# Side-chain requirements of a nanobody against an alkaline-shock protein

The target is an alkaline-shock protein from Eubacteriales, possibly a single domain of it. Its binding site is a largely helical surface bordered by loops.

Target sequence: MSGKFDNSRGNVKIANSVIAKIAGYAATSCYGVVGMATSGGKDGIAKLLKREMMDRGVKVKLGENGIDISLYIIVEYGTNINAIGEVIRSSVKYKVEEMSGLNVNTVDVNVEGIRVN

Starting nanobody: QLQLVESGGGLVQAGGSMRLSCAASGSISNKLMGWHRQAPGKQRELVAAIILDYPFFDDSVKGRFTISRDNTKNTVYLQMNSLKVEDTAVYYCARLVVTINGYKPYWGQGTQVTVSS

The two are predicted to dock like this:
């Protein structure tokens, strides 16, 4: 099918993926964030994503009134989770709005794991 | 408006390789950049895109094409390997601006790629 609908669906898929990569980039640039994670696989254990796949740790919902973002992260042991959550939300909102030009409604931060030495 | 100039197109035998370049008039470091192609009688279609060194590919070229960027030269590259006659098209570099419904492209002039059997 080679109509506008097929082209439009492909364009939305790319838009979602771009936003997810920007969000992952911003989140992983924050102090105390080790990286992005998948929610546990078959064993329920969160897995640290390689840099090139970090968008799999981001869920994006595009709507007429803006973007909703859910982040799944692993943080460093000893990190103040409440404080880092606010920094992450602010940084992700700023960067996504800056690079996409779209409004971000919500950024939800889910800590999936803690890295210890 | 970012000016885009493509180069590197030409004639190549099936199975061969070719690298396209897209020189931009300004910074591309925070921009979504892409390559589209238009075969005779067909609509222009996205082939590959890149944001923050994270690539996206259409399924028809996945595994055969790679995309990269050099931010110091403001240049985007499309490396095309294992070329098929079906890859014959005019290839356009584009700056892609994300929208709620996908993206809006801003085109270069295009470069012809002809794959002979």
């Amino acid at each position: 099918m080679s109509g506008k609908f097929d082209n439009s669906r492909g364009n939305v898929k790319i838009a979602n993926s771009v936003i997810a990569k920007i969000a992952g980039y911003a989140a992983t640039s924050c102090y105390g964030v080790v990286g992005m994670a998948t929610s546990g696989g078959k064993d329920g254990i969160a897995k640290l994503l390689k840099r090139e796949m970090m968008d799999r740790g981001v869920k994006v919902k595009l709507g007429e009134n803006g973007i909703d973002i859910s982040l799944y992260i692993i943080v460093e042991y000893g990190t103040n989770i409440n404080a880092i959550g606010e920094v992450i939300r602010s940084s992700v909102k700023y960067k996504v709005e800056e690079m996409s030009g779209l409004n971000v409604n919500t950024v939800d931060v889910n800590v999936e794991g803690i890295r210890v030495n | 408006q970012l000016q885009l100039v493509e180069s590197g197109g030409g004639l190549v035998q099936a199975g061969g390789s070719m690298r396209l370049s897209c020189a931009a008039s300004g910074s591309i470091s925070n921009k979504l950049m892409g390559w589209h192609r238009q075969a005779p009688g067909k609509q222009r279609e996205l082939v590959a895109a890149i944001i923050l060194d994270y690539p996206f590919f259409d399924d028809s070229v996945k595994g055969r094409f790679t995309i990269s960027r050099d931010n110091t030269k403001n240049t985007v590259y499309l490396q095309m390997n294992s070329l098929k006659v079906e890859d014959t098209a005019v290839y356009y570099c584009a700056r892609l601006v994300v929208t709620i419904n996908g993206y809006k492209p801003y085109w270069g002039q295009g470069t012809q790629v002809t794959v002979s059997s």

All structures and binding effects described here are computed predictions, and none is measured. Each round modifies the current lead, the best design up to that point.

## 1. L52F

Binder L52, in CDR2, rests against target Y25 and M99. Its substitution by phenylalanine is disfavored by the calculation. No reliable pose emerges, so crowding by the larger ring is only a possible explanation.

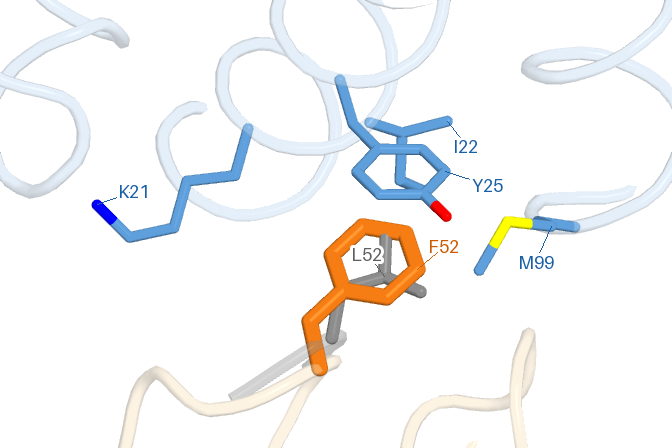
L52F beside target K21, I22, Y25 and M99, with the old side chain gray, the new one orange and target residues blue. Throughout, dashed lines are the polar contacts of just the one model drawn; the discussion ignores those that don't recur across predictions.

## 2. L32V

This substitution shortens a CDR1 leucine that touches target V18. Predicted affinity falls sharply. The complex cannot be modelled with confidence, but valine may be too short to reach this hydrophobic part of the helix.

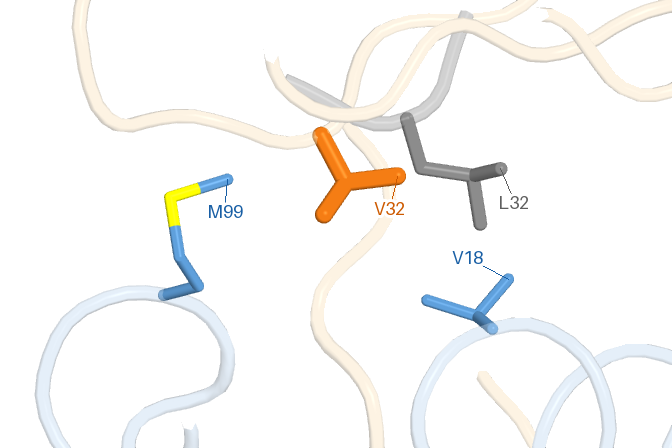
L32V with target V18 and M99.

## 3. V97I and Y103F

In CDR3, V97 has no steady partner, while Y103 hydrogen-bonds to target N11 and lies against N11 and I14. The pair is expected to enhance affinity and enters the current lead.

I97 only grazes target S100. F103 contacts target N11, I14 and A15 and forms a backbone hydrogen bond with D6. Binder H36 also bonds to target D6, while binder L46 and V98 gain target N11 and S100, respectively, and binder I51 loses target V18. Removing the hydroxyl may let the ring settle better, although neither substitution is tested alone.

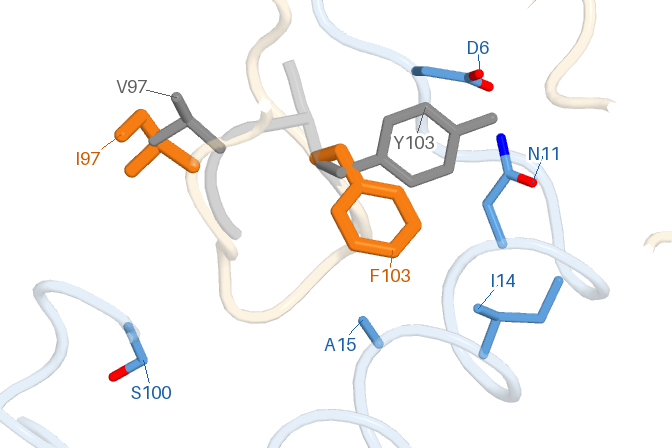
Y103F and V97I with target D6, N11, I14, A15 and S100.

## 4. I100Y

Binder I100, in CDR3, now touches target L62. Tyrosine gives a better predicted binder and is carried forward. It extends across target L62, G63 and E64 and hydrogen-bonds to E64, suggesting that a long ring with a polar tip suits this partly hydrophobic, partly charged surface. Binder P105 loses its packing against target G3.

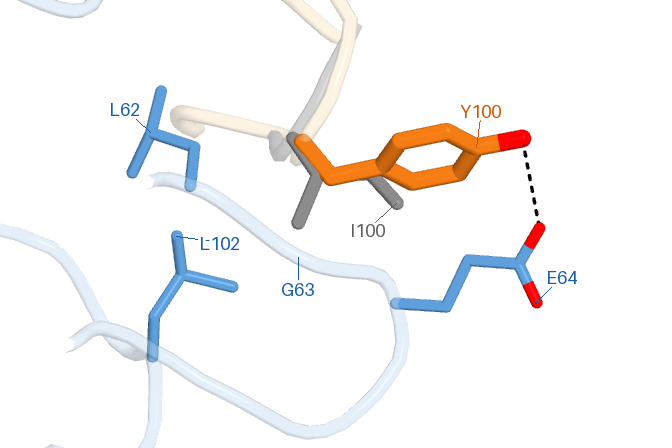
I100Y with target L62, G63, E64 and L102.

## 5. F56W

The CDR2 residue F56 lies along target I14, S17, V18 and K21. Tryptophan is expected to reduce affinity greatly. Its placement is uncertain, but the double ring plausibly overfills a space that accommodates phenylalanine.

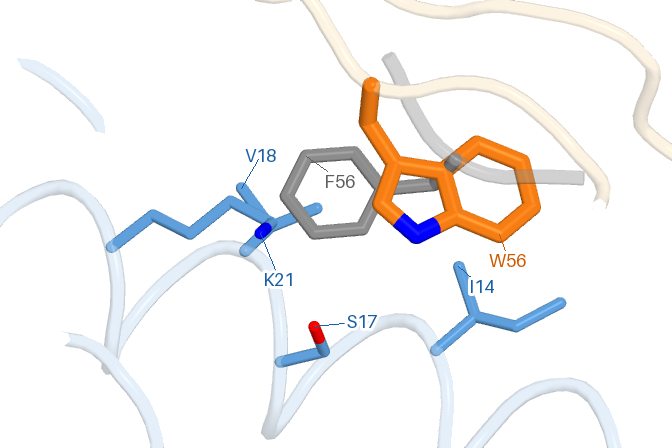
F56W with target I14, S17, V18 and K21.

## 6. F103M and Y106F

In CDR3, F103 covers target N11, I14 and A15 and bonds to the D6 backbone, while binder Y106 touches target M1 and S2. The calculation strongly disfavors the pair.

M103 retains only target I14, and F106 has no steady partner. Binder H36, L46 and T99 lose target D6, N11 and F5, respectively. A flexible methionine may support this network less well than a flat ring, though this round cannot separate the substitutions.

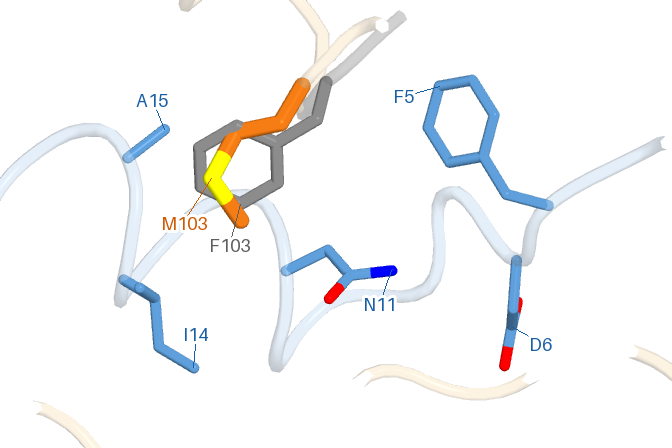
F103M with target F5, D6, N11, I14 and A15.

## 7. L52G and N101S

These substitutions remove the CDR2 side chain touching target Y25 and M99 and shorten a CDR3 residue touching target N7. The variant is a far poorer predicted binder and has no dependable pose. Lost hydrophobic contact and added flexibility at glycine are plausible causes, but serine may also contribute.

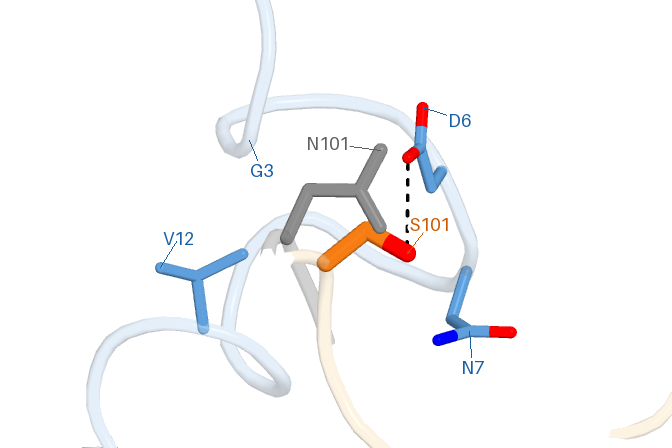
N101S with target G3, D6, N7 and V12.

## 8. F57I and Y106N

Binder F57, in CDR2, just brushes target I14, and binder Y106 contacts target M1 and S2. With both rings replaced, predicted affinity falls. Neither new residue holds a steady contact. Binder L46, F56 and Y100 lose target N11, K21 and L62, respectively, although binder I51 regains target V18. One or both rings may therefore help position other interface residues.

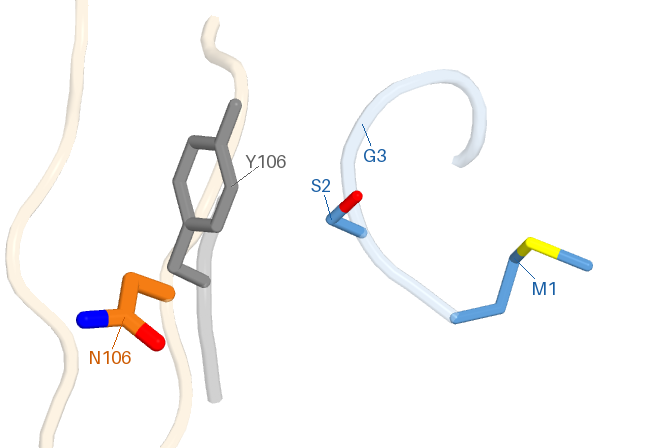
Y106N with target M1, S2 and G3.

## 9. Y54F

This substitution removes the hydroxyl from a CDR2 tyrosine lying against target K21 and M54. Predicted affinity rises, and the variant becomes the current lead. F54 keeps both partners and adds target Y25 and R51, while binder D53 forms a salt bridge with that arginine. The less polar ring may sit more closely among these side chains, allowing the charges to meet.

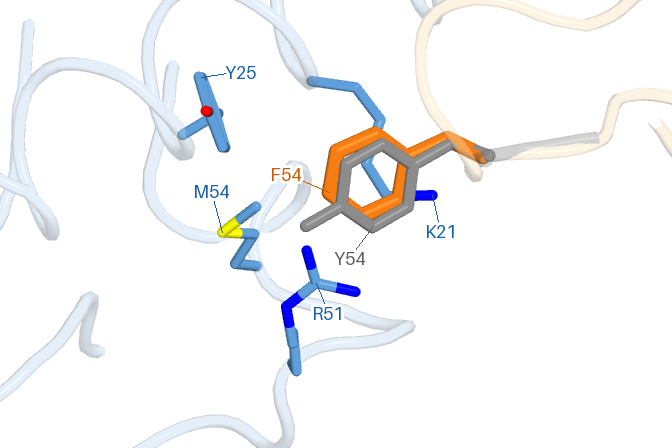
Y54F with target K21, Y25, R51 and M54.

## 10. N30W and F103Y

N30, in CDR1, lightly touches target E98 and M99, while binder F103 engages target D6, N11, I14 and A15. Together, the substitutions are expected to reduce affinity substantially.

The pose shifts, with W30 reaching target I22, Y25, A26 and K95 and binder Y103 keeping only target N11. Despite gains elsewhere, binder L46 loses target N11 and I14, and binder I51 loses target M99. The bulky tryptophan, the restored hydroxyl or both may displace the nanobody.

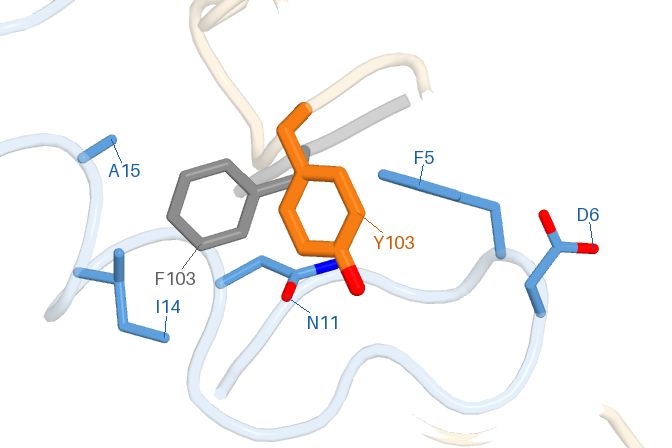
F103Y with target F5, D6, N11, I14 and A15.

## 11. F56H and V98Y

Binder F56 spans target I14, S17, V18 and K21, and V98 in CDR3 sits against target I19, S100 and L102. Predicted affinity drops steeply with this pair.

H56 keeps only target I14. Y98 adds target V18, but binder F103 loses its backbone bond to target D6. Histidine may be too small and polar to cover the helix, while tyrosine may push CDR3 out of place.

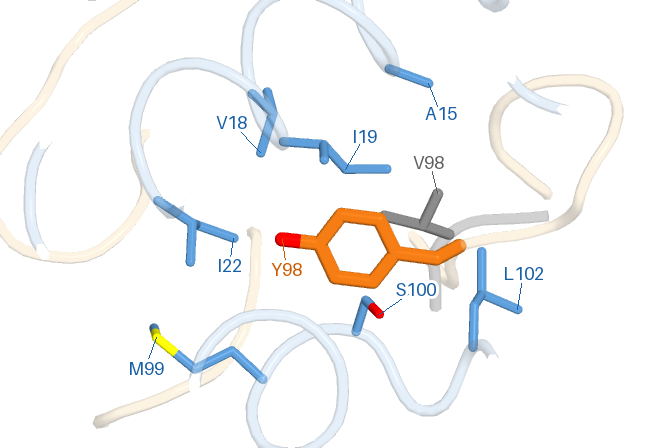
V98Y with target A15, V18, I19, I22, M99, S100 and L102.

## 12. Y106F

In the current lead, Y106 touches target S2. Phenylalanine leaves predicted affinity essentially unchanged and is not adopted. The ring contacts target M1 instead, and the hydroxyl appears dispensable. This points to F103M as the main liability in round 6, although that variant lacks Y54F.

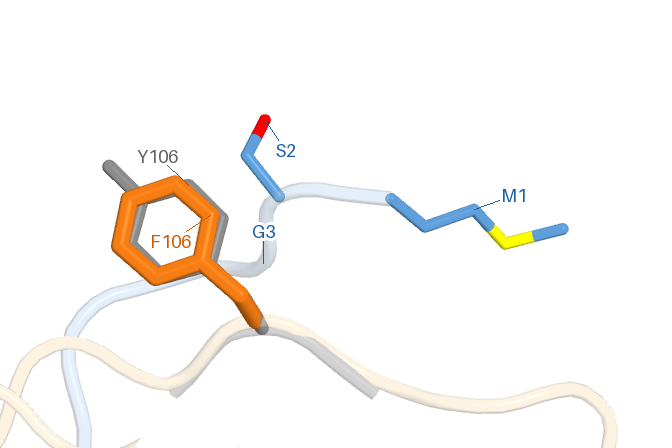
Y106F with target M1, S2 and G3.

## 13. F103A

Alanine removes the ring of binder F103, a residue that contacts target N11, I14 and A15 and bonds to the D6 backbone. The result is a poorer predicted binder. The pose shifts, leaving A103 with only a backbone hydrogen bond to target N11, while binder V98 gains target A15. The ring probably both covers the helix and positions the loop.

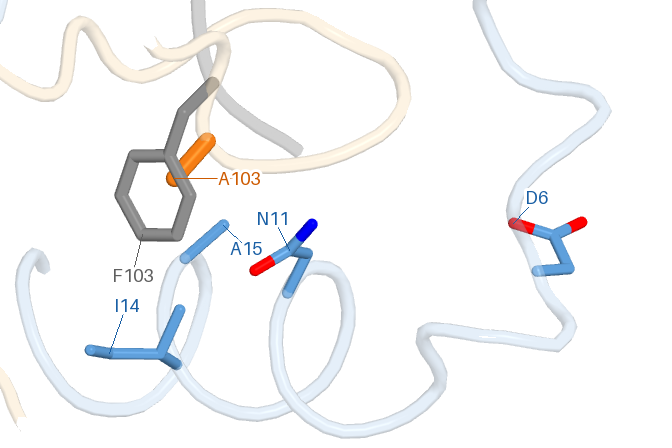
F103A with target D6, N11, I14 and A15.

## 14. L52V

Valine shortens the CDR2 leucine that meets target Y25 and M99. The calculation shows no clear preference, so leucine stays. V52 preserves both contacts. Taken with rounds 1 and 7, this suggests that the position suits a medium-sized aliphatic side chain.

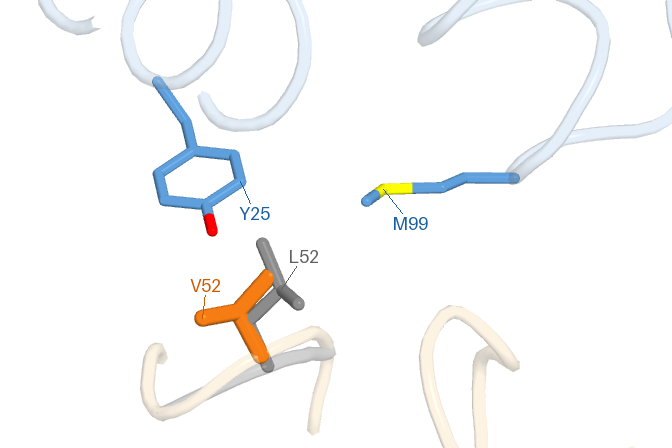
L52V with target Y25 and M99.

## 15. V98Y

Binder V98, which contacts target I19, S100 and L102, now changes alone. Tyrosine is disfavored by the calculation. It adds target V18 and I22, and binder Y100 also gains contacts, but the backbone bond between binder F103 and target D6 again disappears. Loop displacement may outweigh the extra packing. The larger loss in round 11 suggests that F56H carries its own cost.

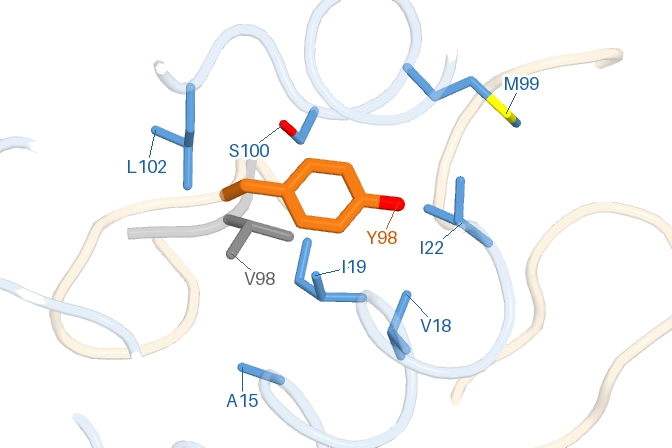
V98Y with target A15, V18, I19, I22, M99, S100 and L102.

## 16. V98I

Isoleucine adds one carbon to the same valine beside target I19, S100 and L102. Predicted affinity holds about level, and valine is retained. Binder I98 and I51 both gain target V18, and binder P105 reaches target D6. The backbone bond of binder F103 survives, so modest aliphatic growth seems tolerated, though the contacts do not explain why it brings no benefit.

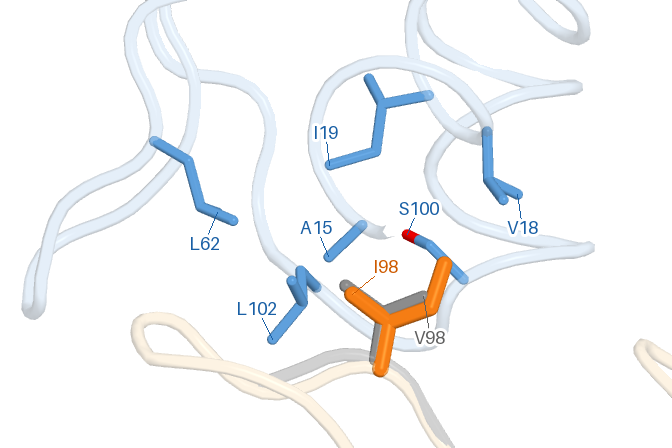
V98I with target A15, V18, I19, L62, S100 and L102.

## The final design and the target's preferences

The best design is that of round 9, carrying Y54F, V97I, I100Y and Y103F. It is a far better predicted binder than the starting nanobody.

Final sequence: QLQLVESGGGLVQAGGSMRLSCAASGSISNKLMGWHRQAPGKQRELVAAIILDFPFFDDSVKGRFTISRDNTKNTVYLQMNSLKVEDTAVYYCARLIVTYNGFKPYWGQGTQVTVSS

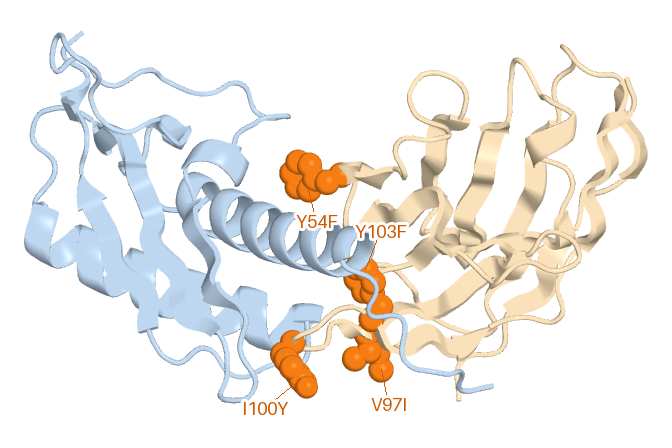
The final complex, with the target pale blue, the binder pale orange and side chains that differ from the start as orange spheres.

The predictions favor closely fitted hydrophobic side chains along the target's helices. Phenylalanine suits binder positions 54, 56 and 103, which together cover the stretch from target N11 to Y25. Aliphatic residues complete this surface, with leucine at binder position 32, leucine or valine at 52, and valine or isoleucine at 98.

Around this core, the favored design places binder Y100 across target L62 to E64, pairs binder D53 with target R51, and holds target D6 through binder H36 and the F103 backbone. Binder position 106 accepts either tyrosine or phenylalanine.

The calculations argue against shortening binder L32, introducing rings at 52 or 98, exchanging F56 for a larger or more polar ring, and removing the ring at 103. They also disfavor added contacts that come at the expense of the backbone bond to target D6.